Biochemist: The binder is a nanobody covering a mostly helical face of a Phaeobacter toxin, along with an adjoining strand.

The target sequence is: MGQPDPLSLYLTPKAQSDLEEVWLYSVRTWGREQADLYLDTLEQVFETLCYLPELAREYTEISPAVRMHQTGQHVVIYQAQADHLAVIRILGVRQNWRGVIRALDA

The starting nanobody, numbered sequentially along its chain, is: QVQLQESGGGLVQAGGSLRLSCAASGRLLERMAIGWFRKAPGKEREFVAAINMKKGTEYYADSVKGRFAFSRDNAKNTVYLQMNSLKPEDTAVYYCVARWGVGWGYGEPESYKYWGQGTQVTVSS

The two are predicted to dock like this:
Amino acid sequence: MGQPDPLSLYLTPKAQSDLEEVWLYSVRTWGREQADLYLDTLEQVFETLCYLPELAREYTEISPAVRMHQTGQHVVIYQAQADHLAVIRILGVRQNWRGVIRALDA
Amino acid sequence: QVQLQESGGGLVQAGGSLRLSCAASGRLLERMAIGWFRKAPGKEREFVAAINMKKGTEYYADSVKGRFAFSRDNAKNTVYLQMNSLKPEDTAVYYCVARWGVGWGYGEPESYKYWGQGTQVTVSS
Repeated sequence: MGQPDPLSLYLTPKAQSDLEEVWLYSVRTWGREQADLYLDTLEQVFETLCYLPELAREYTEISPAVRMHQTGQHVVIYQAQADHLAVIRILGVRQNWRGVIRALDA
Repeated sequence: QVQLQESGGGLVQAGGSLRLSCAASGRLLERMAIGWFRKAPGKEREFVAAINMKKGTEYYADSVKGRFAFSRDNAKNTVYLQMNSLKPEDTAVYYCVARWGVGWGYGEPESYKYWGQGTQVTVSS
């Protein structure tokens, strides 16, 4: 029995803005080559989550619930929906992610 | 962080050709997909074409497949859309658009974060 087909990846506009900030910060900090390698790693994580959408547990403190997967210096905040994996935000591990997550309910 | 500047629109006879240009500024270009949507009066925005800059994969709406083609000038950070065999039905304002290259939804206008100002293409009979 083969693996189920992966979910289709959807990046919200805000998640795309987060990725831009991650890339810019990484370029300023480590240079372009390392920034591109790090972003490639993040994109591979998105693919992994599309195959394994329940990898991270749900945080039900908000509605609808989100899942949070830590990779490197960032947390990928996402939802597994019927036919796609929605990446909502990508936040630094030391950010106030609780405050950001509560803003999603608003 | 990404700025898009379209050019190349104009008036052309049916059967003619135009080449649209989209100059993209920013160091992110190779991580992006660049594409085009068009809007005719009384119609919703329609996907035309997109190219994933890293993979080079091209996507075309059925209505333009075989008539429109991408090319690019990496030195100028510019993508071109060659539009051949133009029909009056191709008349619209054409918007260059950009988004991250990974992910589904190239045909969905809501998946694109960046939009140009638009360039008018008019095809007369």

How do they meet?

Structural biologist: The binder's CDR1 and CDR2 face helical target residues, including Trp23 and the acidic Asp36, Asp40 and Glu43. CDR3 reaches from the helices to the target strand at Ser8 and Leu9. All structures and binding changes here are computed predictions, with nothing measured at the bench.

Biochemist: What happens with p.Arg27His in CDR1 and p.Ser111Asn in CDR3?

Structural biologist: Predicted affinity is about the same, so the starting design remains the running best. Binder Arg27 lies against target Trp23 and makes a backbone hydrogen bond with Arg32, whereas histidine rests on Leu24. Binder Asn111 keeps serine's backbone hydrogen bond with target Gln16 and adds contact with Tyr10, for no net gain.

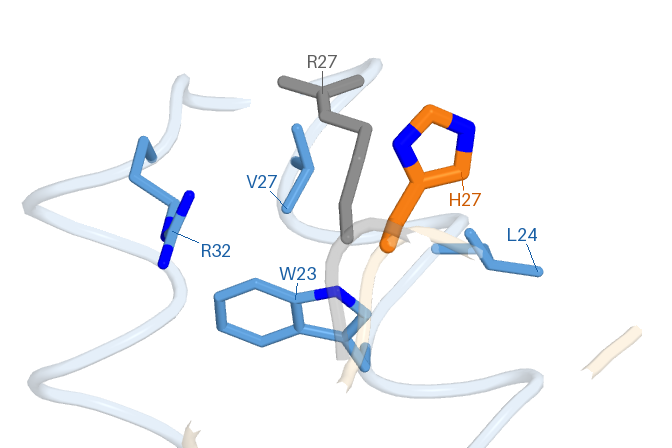
The p.Arg27His site, with the old side chain gray, the new one orange, and target Trp23, Leu24, Val27 and Arg32 blue. These views use one predicted model apiece and draw its polar contacts as dashes; only those that persist from model to model count as bonds in the text.

Biochemist: And p.Leu28Thr in CDR1 with p.Trp104Thr in CDR3?

Structural biologist: Predicted affinity rises, and this becomes the running best. Binder Thr28 touches target Glu20 and Trp23, as leucine does, while binder Arg27 gains contact with target Leu24. Binder Thr104 retains the contact with target Ser8 and the backbone pairing with Leu9, and adds a hydrogen bond to Leu9's backbone. A small hydroxyl-bearing residue may suit a strand edge, but neither substitution can be credited alone.

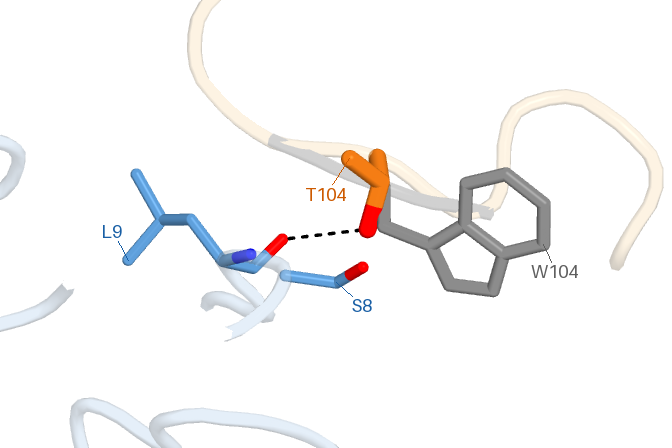
The p.Trp104Thr site beside target Ser8 and Leu9.

Biochemist: What about p.Val102Ala, in CDR3?

Structural biologist: The calculation favors it, so alanine joins the running best. Valine presses against target Leu9, Glu43 and Phe46, while alanine touches only Glu43. Lost contact does not itself explain a gain; perhaps the branched valine crowds this spot.

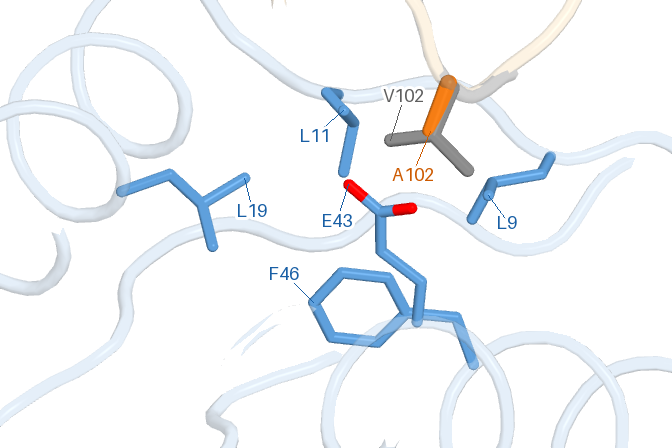
The p.Val102Ala site among target Leu9, Leu11, Leu19, Glu43 and Phe46.

Biochemist: How does p.Arg27Thr fare alongside p.Arg99Tyr in CDR3?

Structural biologist: Predicted affinity falls sharply, and both are dropped. Binder position 27 loses target Leu24, while Tyr99 settles against target Gln16, which arginine only grazes. Binder Thr28 loses target Glu20 and Leu24, and binder Trp100 trades target Leu11 for Trp23. The loops seem to be reseated, though either substitution could be responsible.

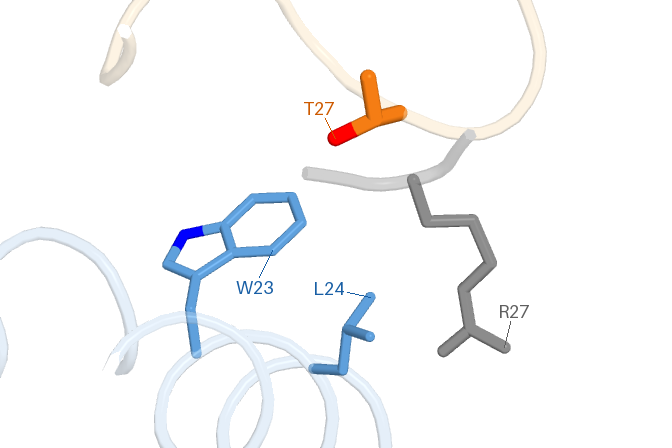
The p.Arg27Thr site near target Trp23 and Leu24.

Biochemist: What does p.Thr28Ile do?

Structural biologist: It leaves predicted affinity essentially unchanged, and threonine stays. Isoleucine still touches target Glu20 and Trp23 but lacks the Leu24 contact and the Glu20 hydrogen bond that threonine shows in this comparison. Binder Arg27 also leaves target Leu24. That hydrogen bond appears dispensable.

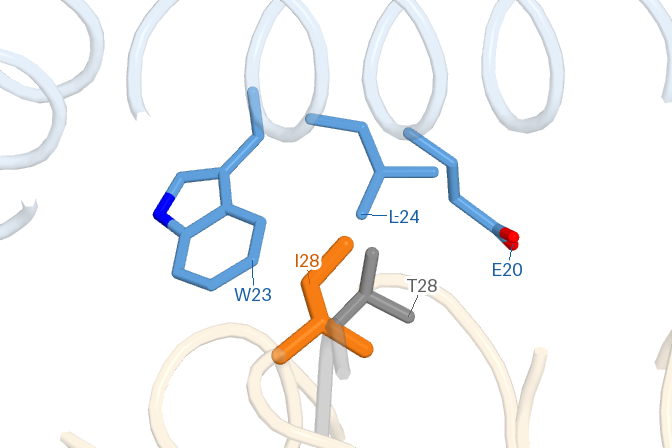
The p.Thr28Ile site with target Glu20, Trp23 and Leu24.

Biochemist: Suppose we take p.Arg27Lys with p.Arg99Lys.

Structural biologist: The calculation has no real preference, so the arginines remain. Binder Lys27 keeps the contact with target Leu24 and adds a backbone hydrogen bond with Trp23. Binder Lys99, like arginine, just brushes target Gln16. Both swaps preserve a long, positive side chain, which may explain the indifference.

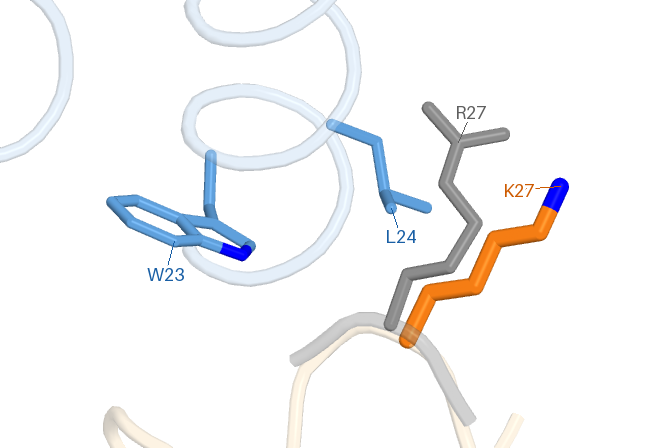
The p.Arg27Lys site beside target Trp23 and Leu24.

Biochemist: What comes of p.Glu30Tyr in CDR1 and p.Lys54Arg in CDR2?

Structural biologist: Predicted affinity increases, and both enter the running best. Binder Glu30 touches target Trp23 and forms a salt bridge with Arg32, but sits close to the similarly charged Asp36. Tyrosine lies against all of these and hydrogen-bonds to Asp36. Binder Arg54 keeps lysine's salt bridge with target Asp40, and binder Lys113 gains contact with target Pro13. Relief of charge repulsion is a plausible reason, although the substitutions are not separated.

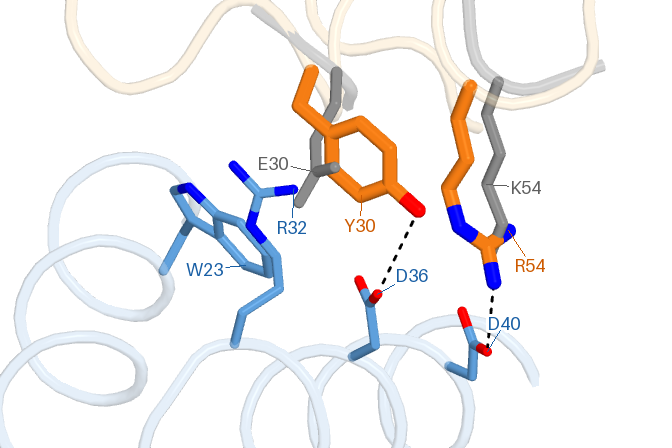
The p.Glu30Tyr and p.Lys54Arg sites with target Trp23, Arg32, Asp36 and Asp40.

Biochemist: And p.Gly103Leu, in CDR3?

Structural biologist: That design is disfavored by the calculation, so glycine stays. Glycine skims target Leu9, and leucine merely skims Glu47. The larger change is next door: binder Ala102 loses target Glu43, and binder Thr104 loses its hydrogen bonds to target Leu9. Glycine probably permits a loop shape that brings the backbone up to the strand.

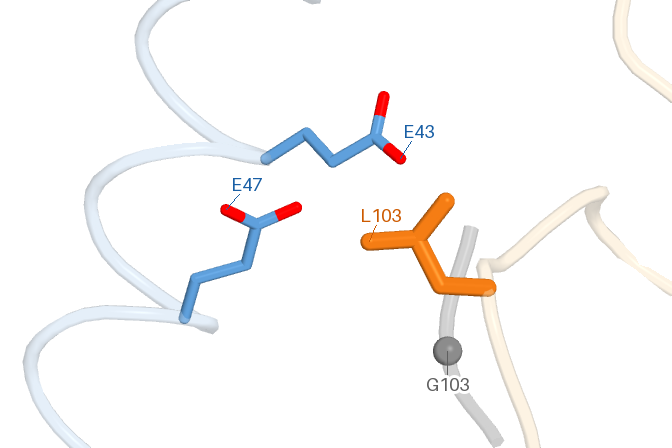
The p.Gly103Leu site near target Glu43 and Glu47, with the old binder superimposed on the new pose.

Biochemist: Farther along that loop, what about p.Thr104Gly with p.Gly105Tyr?

Structural biologist: Predicted affinity holds steady, and neither is kept. Binder Gly104 preserves only the backbone pairing with target Leu9. Position 105, with no stable contact as glycine, now spreads over target Ser8, Leu9, Tyr10 and His84. Meanwhile binder Tyr30 loses target Asp36, and binder Lys113 loses target Pro13. Gains and losses may cancel.

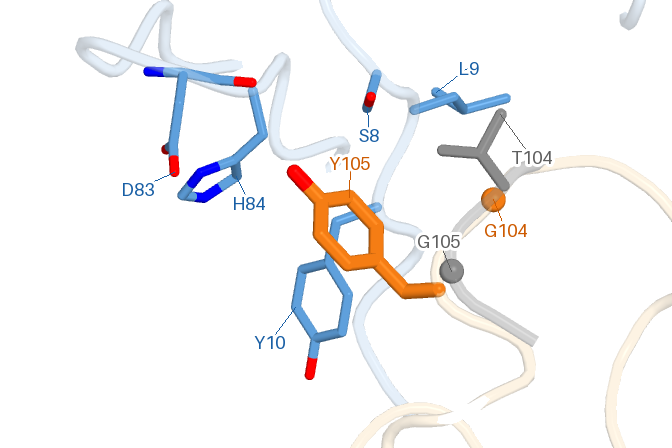
The p.Thr104Gly and p.Gly105Tyr sites with target Ser8, Leu9, Tyr10, Asp83 and His84.

Biochemist: How do p.Arg31Tyr in CDR1 and p.Arg54Gln turn out?

Structural biologist: There is a large decrease in predicted affinity, and the running best stands. Binder Arg31 lies against target Trp23 and Leu39 and forms salt bridges with Asp36, Asp40 and Glu43. Tyrosine manages only Trp23 contact and a hydrogen bond to Asp36. Binder Gln54 loses target Asp40, and binder Tyr30 loses much of its hold. Removing positive charge opposite an acidic patch is the likely cost, though each substitution's share is unknown.

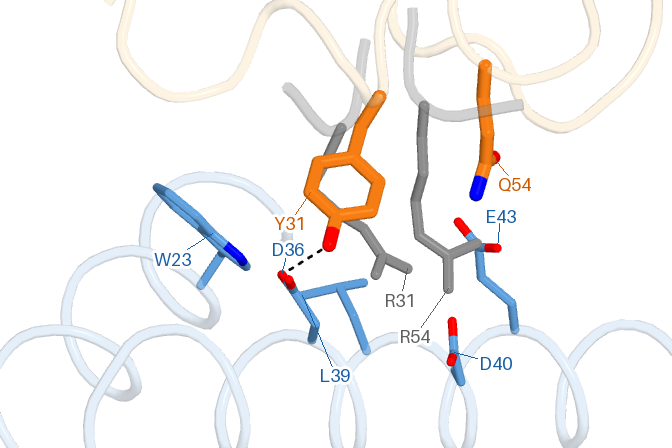
The p.Arg31Tyr and p.Arg54Gln sites facing target Trp23, Asp36, Leu39, Asp40 and Glu43.

Biochemist: What is the effect of p.Thr104His?

Structural biologist: Predicted affinity barely moves, so threonine is retained. Histidine keeps the contact with target Ser8 and the hydrogen bonding to Leu9's backbone, and also leans on Leu9. Different polar side chains can apparently serve this strand edge.

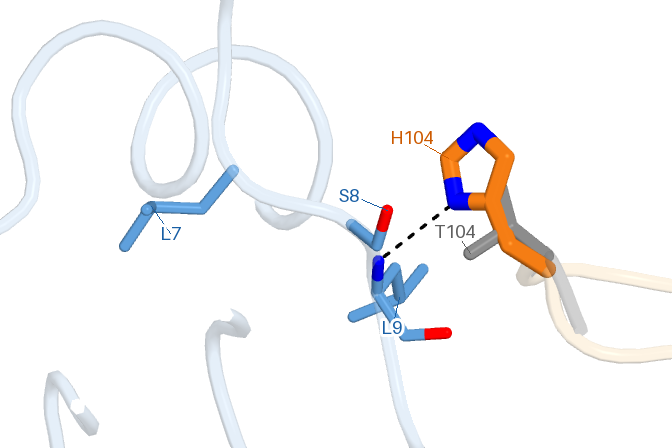
The p.Thr104His site along target Leu7, Ser8 and Leu9.

Biochemist: And removing a side chain, with p.Arg27Gly?

Structural biologist: The calculation rates it about level, and the running best is unchanged. Binder position 27 gives up target Leu24, while binder Met32 picks up contact with target Glu20. Arginine seems to contribute little here. That casts suspicion on Tyr99 in the earlier p.Arg27Thr and p.Arg99Tyr design, without proving it responsible.

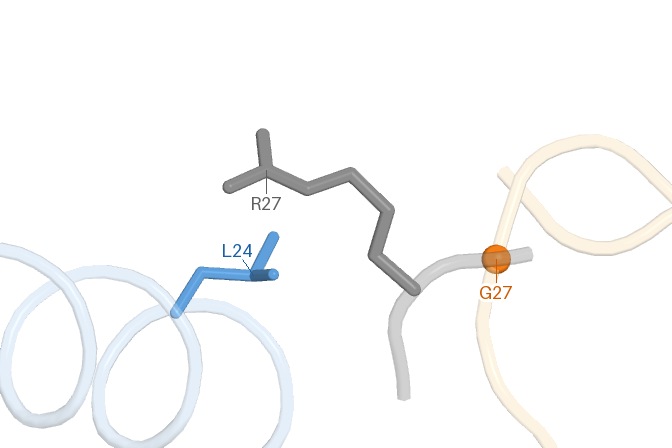
The p.Arg27Gly site near target Leu24.

Biochemist: What about its neighbor, with p.Thr28Ser?

Structural biologist: No appreciable shift in predicted affinity follows, and Thr28 stays. In the present running best, threonine only grazes target Trp23, and serine makes no lasting contact, so there is probably little to lose.

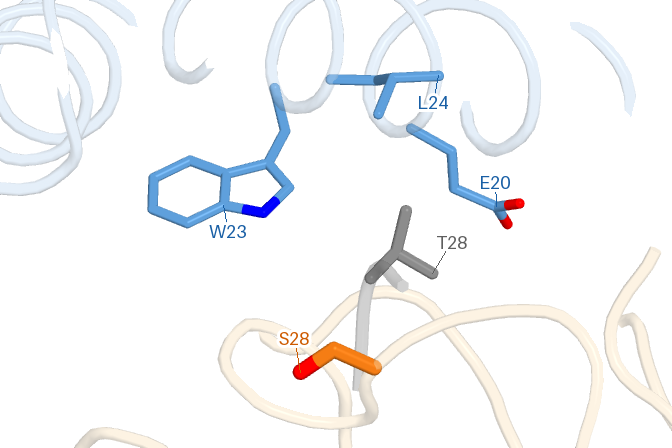
The p.Thr28Ser site near target Glu20, Trp23 and Leu24.

Biochemist: How does p.Tyr30Arg compare?

Structural biologist: It ties, more or less, in the calculation, and tyrosine remains. Arginine also lies against target Trp23 and Arg32, replacing the hydrogen bond to Asp36 with a salt bridge, while binder Arg54 gains contact with that aspartate. However, the new positive charge sits close to target Arg32. With opposite charges adjacent on the target, either sign on the binder may meet both attraction and repulsion.

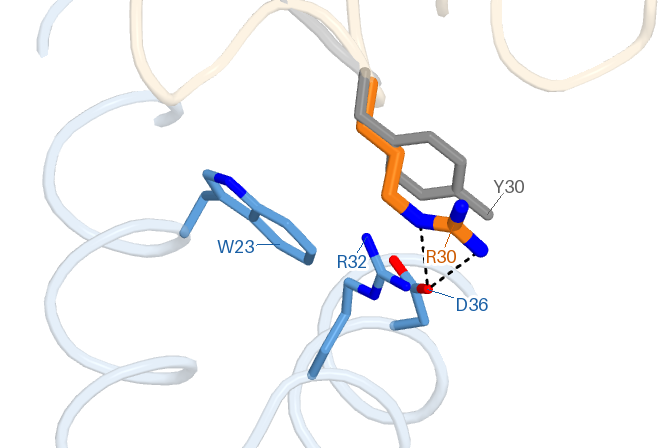
The p.Tyr30Arg site with target Trp23, Arg32 and Asp36.

Biochemist: What happens with p.Arg31Glu and, in CDR3, p.Trp100Met?

Structural biologist: Predicted affinity falls steeply, and neither carries forward. Binder Glu31 touches and hydrogen-bonds to target Trp23, but arginine's salt bridges are gone. Binder Trp100 contacts target Leu11, Gln16, Leu19, Glu20 and Leu39 and hydrogen-bonds to Glu43. Methionine retains only Leu19, Glu20 and a backbone hydrogen bond with Gln16. Binder Thr104 also loses its backbone pairing with target Leu9. Charge reversal and a less well filled hydrophobic site could both contribute.

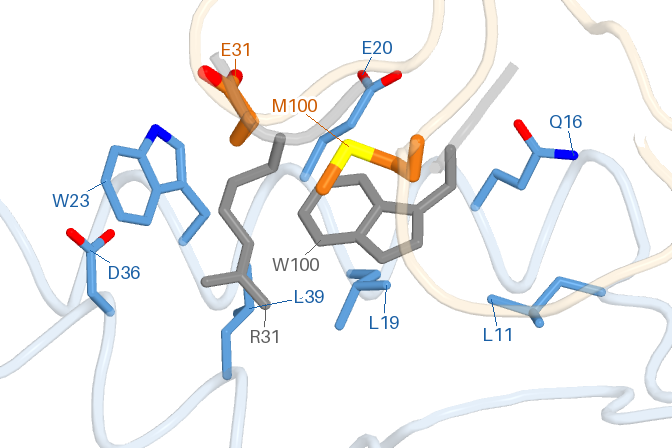
The p.Arg31Glu and p.Trp100Met sites with target Leu11, Gln16, Leu19, Glu20, Trp23, Asp36 and Leu39.

Biochemist: And p.Thr28Met together with p.Thr104Ile?

Structural biologist: Predicted affinity decreases, so both threonines stay. Binder Met28 gains contact with target Glu20 and Trp23, and binder Arg27 also reaches Trp23, but binder Tyr30 and Arg31 lose it. Binder Ile104 keeps the backbone pairing with target Leu9 and adds Tyr10 contact, yet cannot make threonine's extra hydrogen bond. Binder Ala102 leaves target Glu43. Either substitution could be disturbing its neighbors.

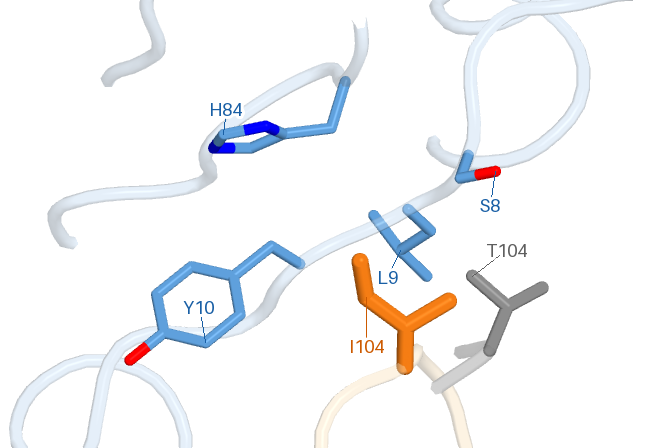
The p.Thr104Ile site with target Ser8, Leu9, Tyr10 and His84.

Biochemist: What does p.Arg31Asn do on its own?

Structural biologist: The calculation strongly disfavors it, and Arg31 is kept. Short, neutral asparagine touches only target Trp23, losing Leu39 and the salt bridges to Asp36, Asp40 and Glu43. Binder Trp100 also loses its hydrogen bond to target Glu43. Binder Arg54 and Lys55 form salt bridges with that glutamate but do not make up the loss. This isolates position 31, suggesting that arginine's reach and charge both matter.

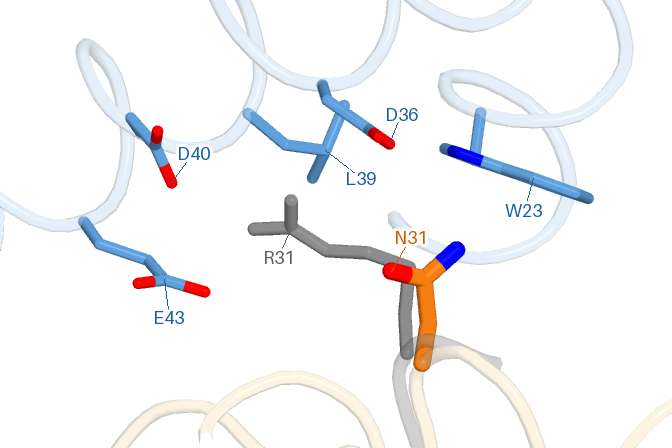
The p.Arg31Asn site facing target Trp23, Asp36, Leu39, Asp40 and Glu43.

Biochemist: And p.Tyr114Phe, in CDR3?

Structural biologist: Predicted affinity falls, so tyrosine stays. It rests against target Glu20 and hydrogen-bonds to it, whereas phenylalanine hardly makes contact. Binder Arg27 also loses target Leu24. Since the side chains differ only by a hydroxyl, that hydrogen bond probably holds the ring in place.

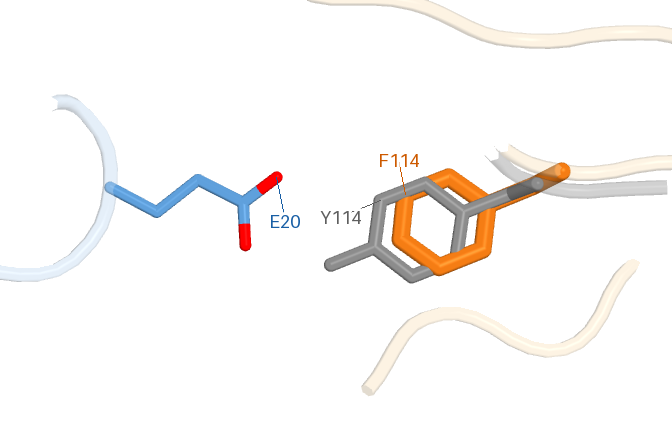
The p.Tyr114Phe site beside target Glu20.

Biochemist: Which design is best overall?

Structural biologist: The one carrying p.Leu28Thr, p.Glu30Tyr, p.Lys54Arg, p.Val102Ala and p.Trp104Thr. Its predicted affinity is far above the start's, and its interface is modelled with confidence.

Its sequence is: QVQLQESGGGLVQAGGSLRLSCAASGRTLYRMAIGWFRKAPGKEREFVAAINMRKGTEYYADSVKGRFAFSRDNAKNTVYLQMNSLKPEDTAVYYCVARWGAGTGYGEPESYKYWGQGTQVTVSS

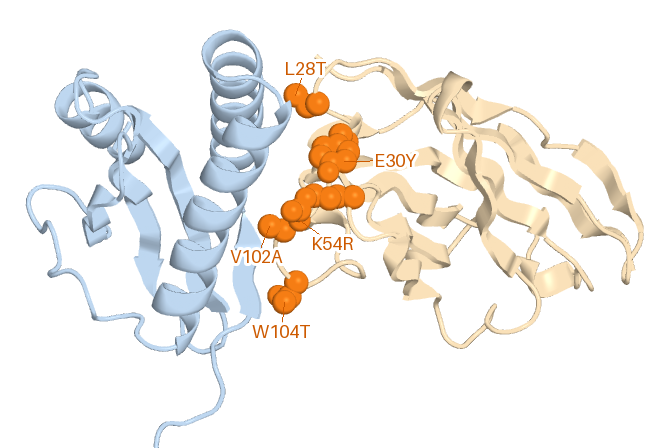
The whole final complex, with the target pale blue, the binder pale orange and side chains that differ from the start as orange spheres.

Biochemist: So what does this target want from a binder?

Structural biologist: Most clearly, the predictions favor arginine at binder position 31, reaching target Asp36, Asp40 and Glu43. The favored design also places a positive residue at 54 opposite target Asp40, and tryptophan at 100 against target Leu11, Leu19 and Leu39, though neither position is varied alone. At binder position 30, tyrosine and arginine do about equally well between target Arg32 and Asp36.

In CDR3, the predictions favor small alanine at 102, glycine at 103, and a residue such as threonine or histidine at 104, with its backbone paired to target Leu9. Binder Tyr114 should keep its hydroxyl for target Glu20. Binder positions 27 and 28 tolerate several side chains and seem to offer little gain.

The changes to avoid, by these predictions, are removing the positive charge at binder position 31, adding bulk at 102 or 103, and stripping the hydroxyl from 114. Extra contact is a poor guide if it comes at the expense of the salt bridges or the strand pairing.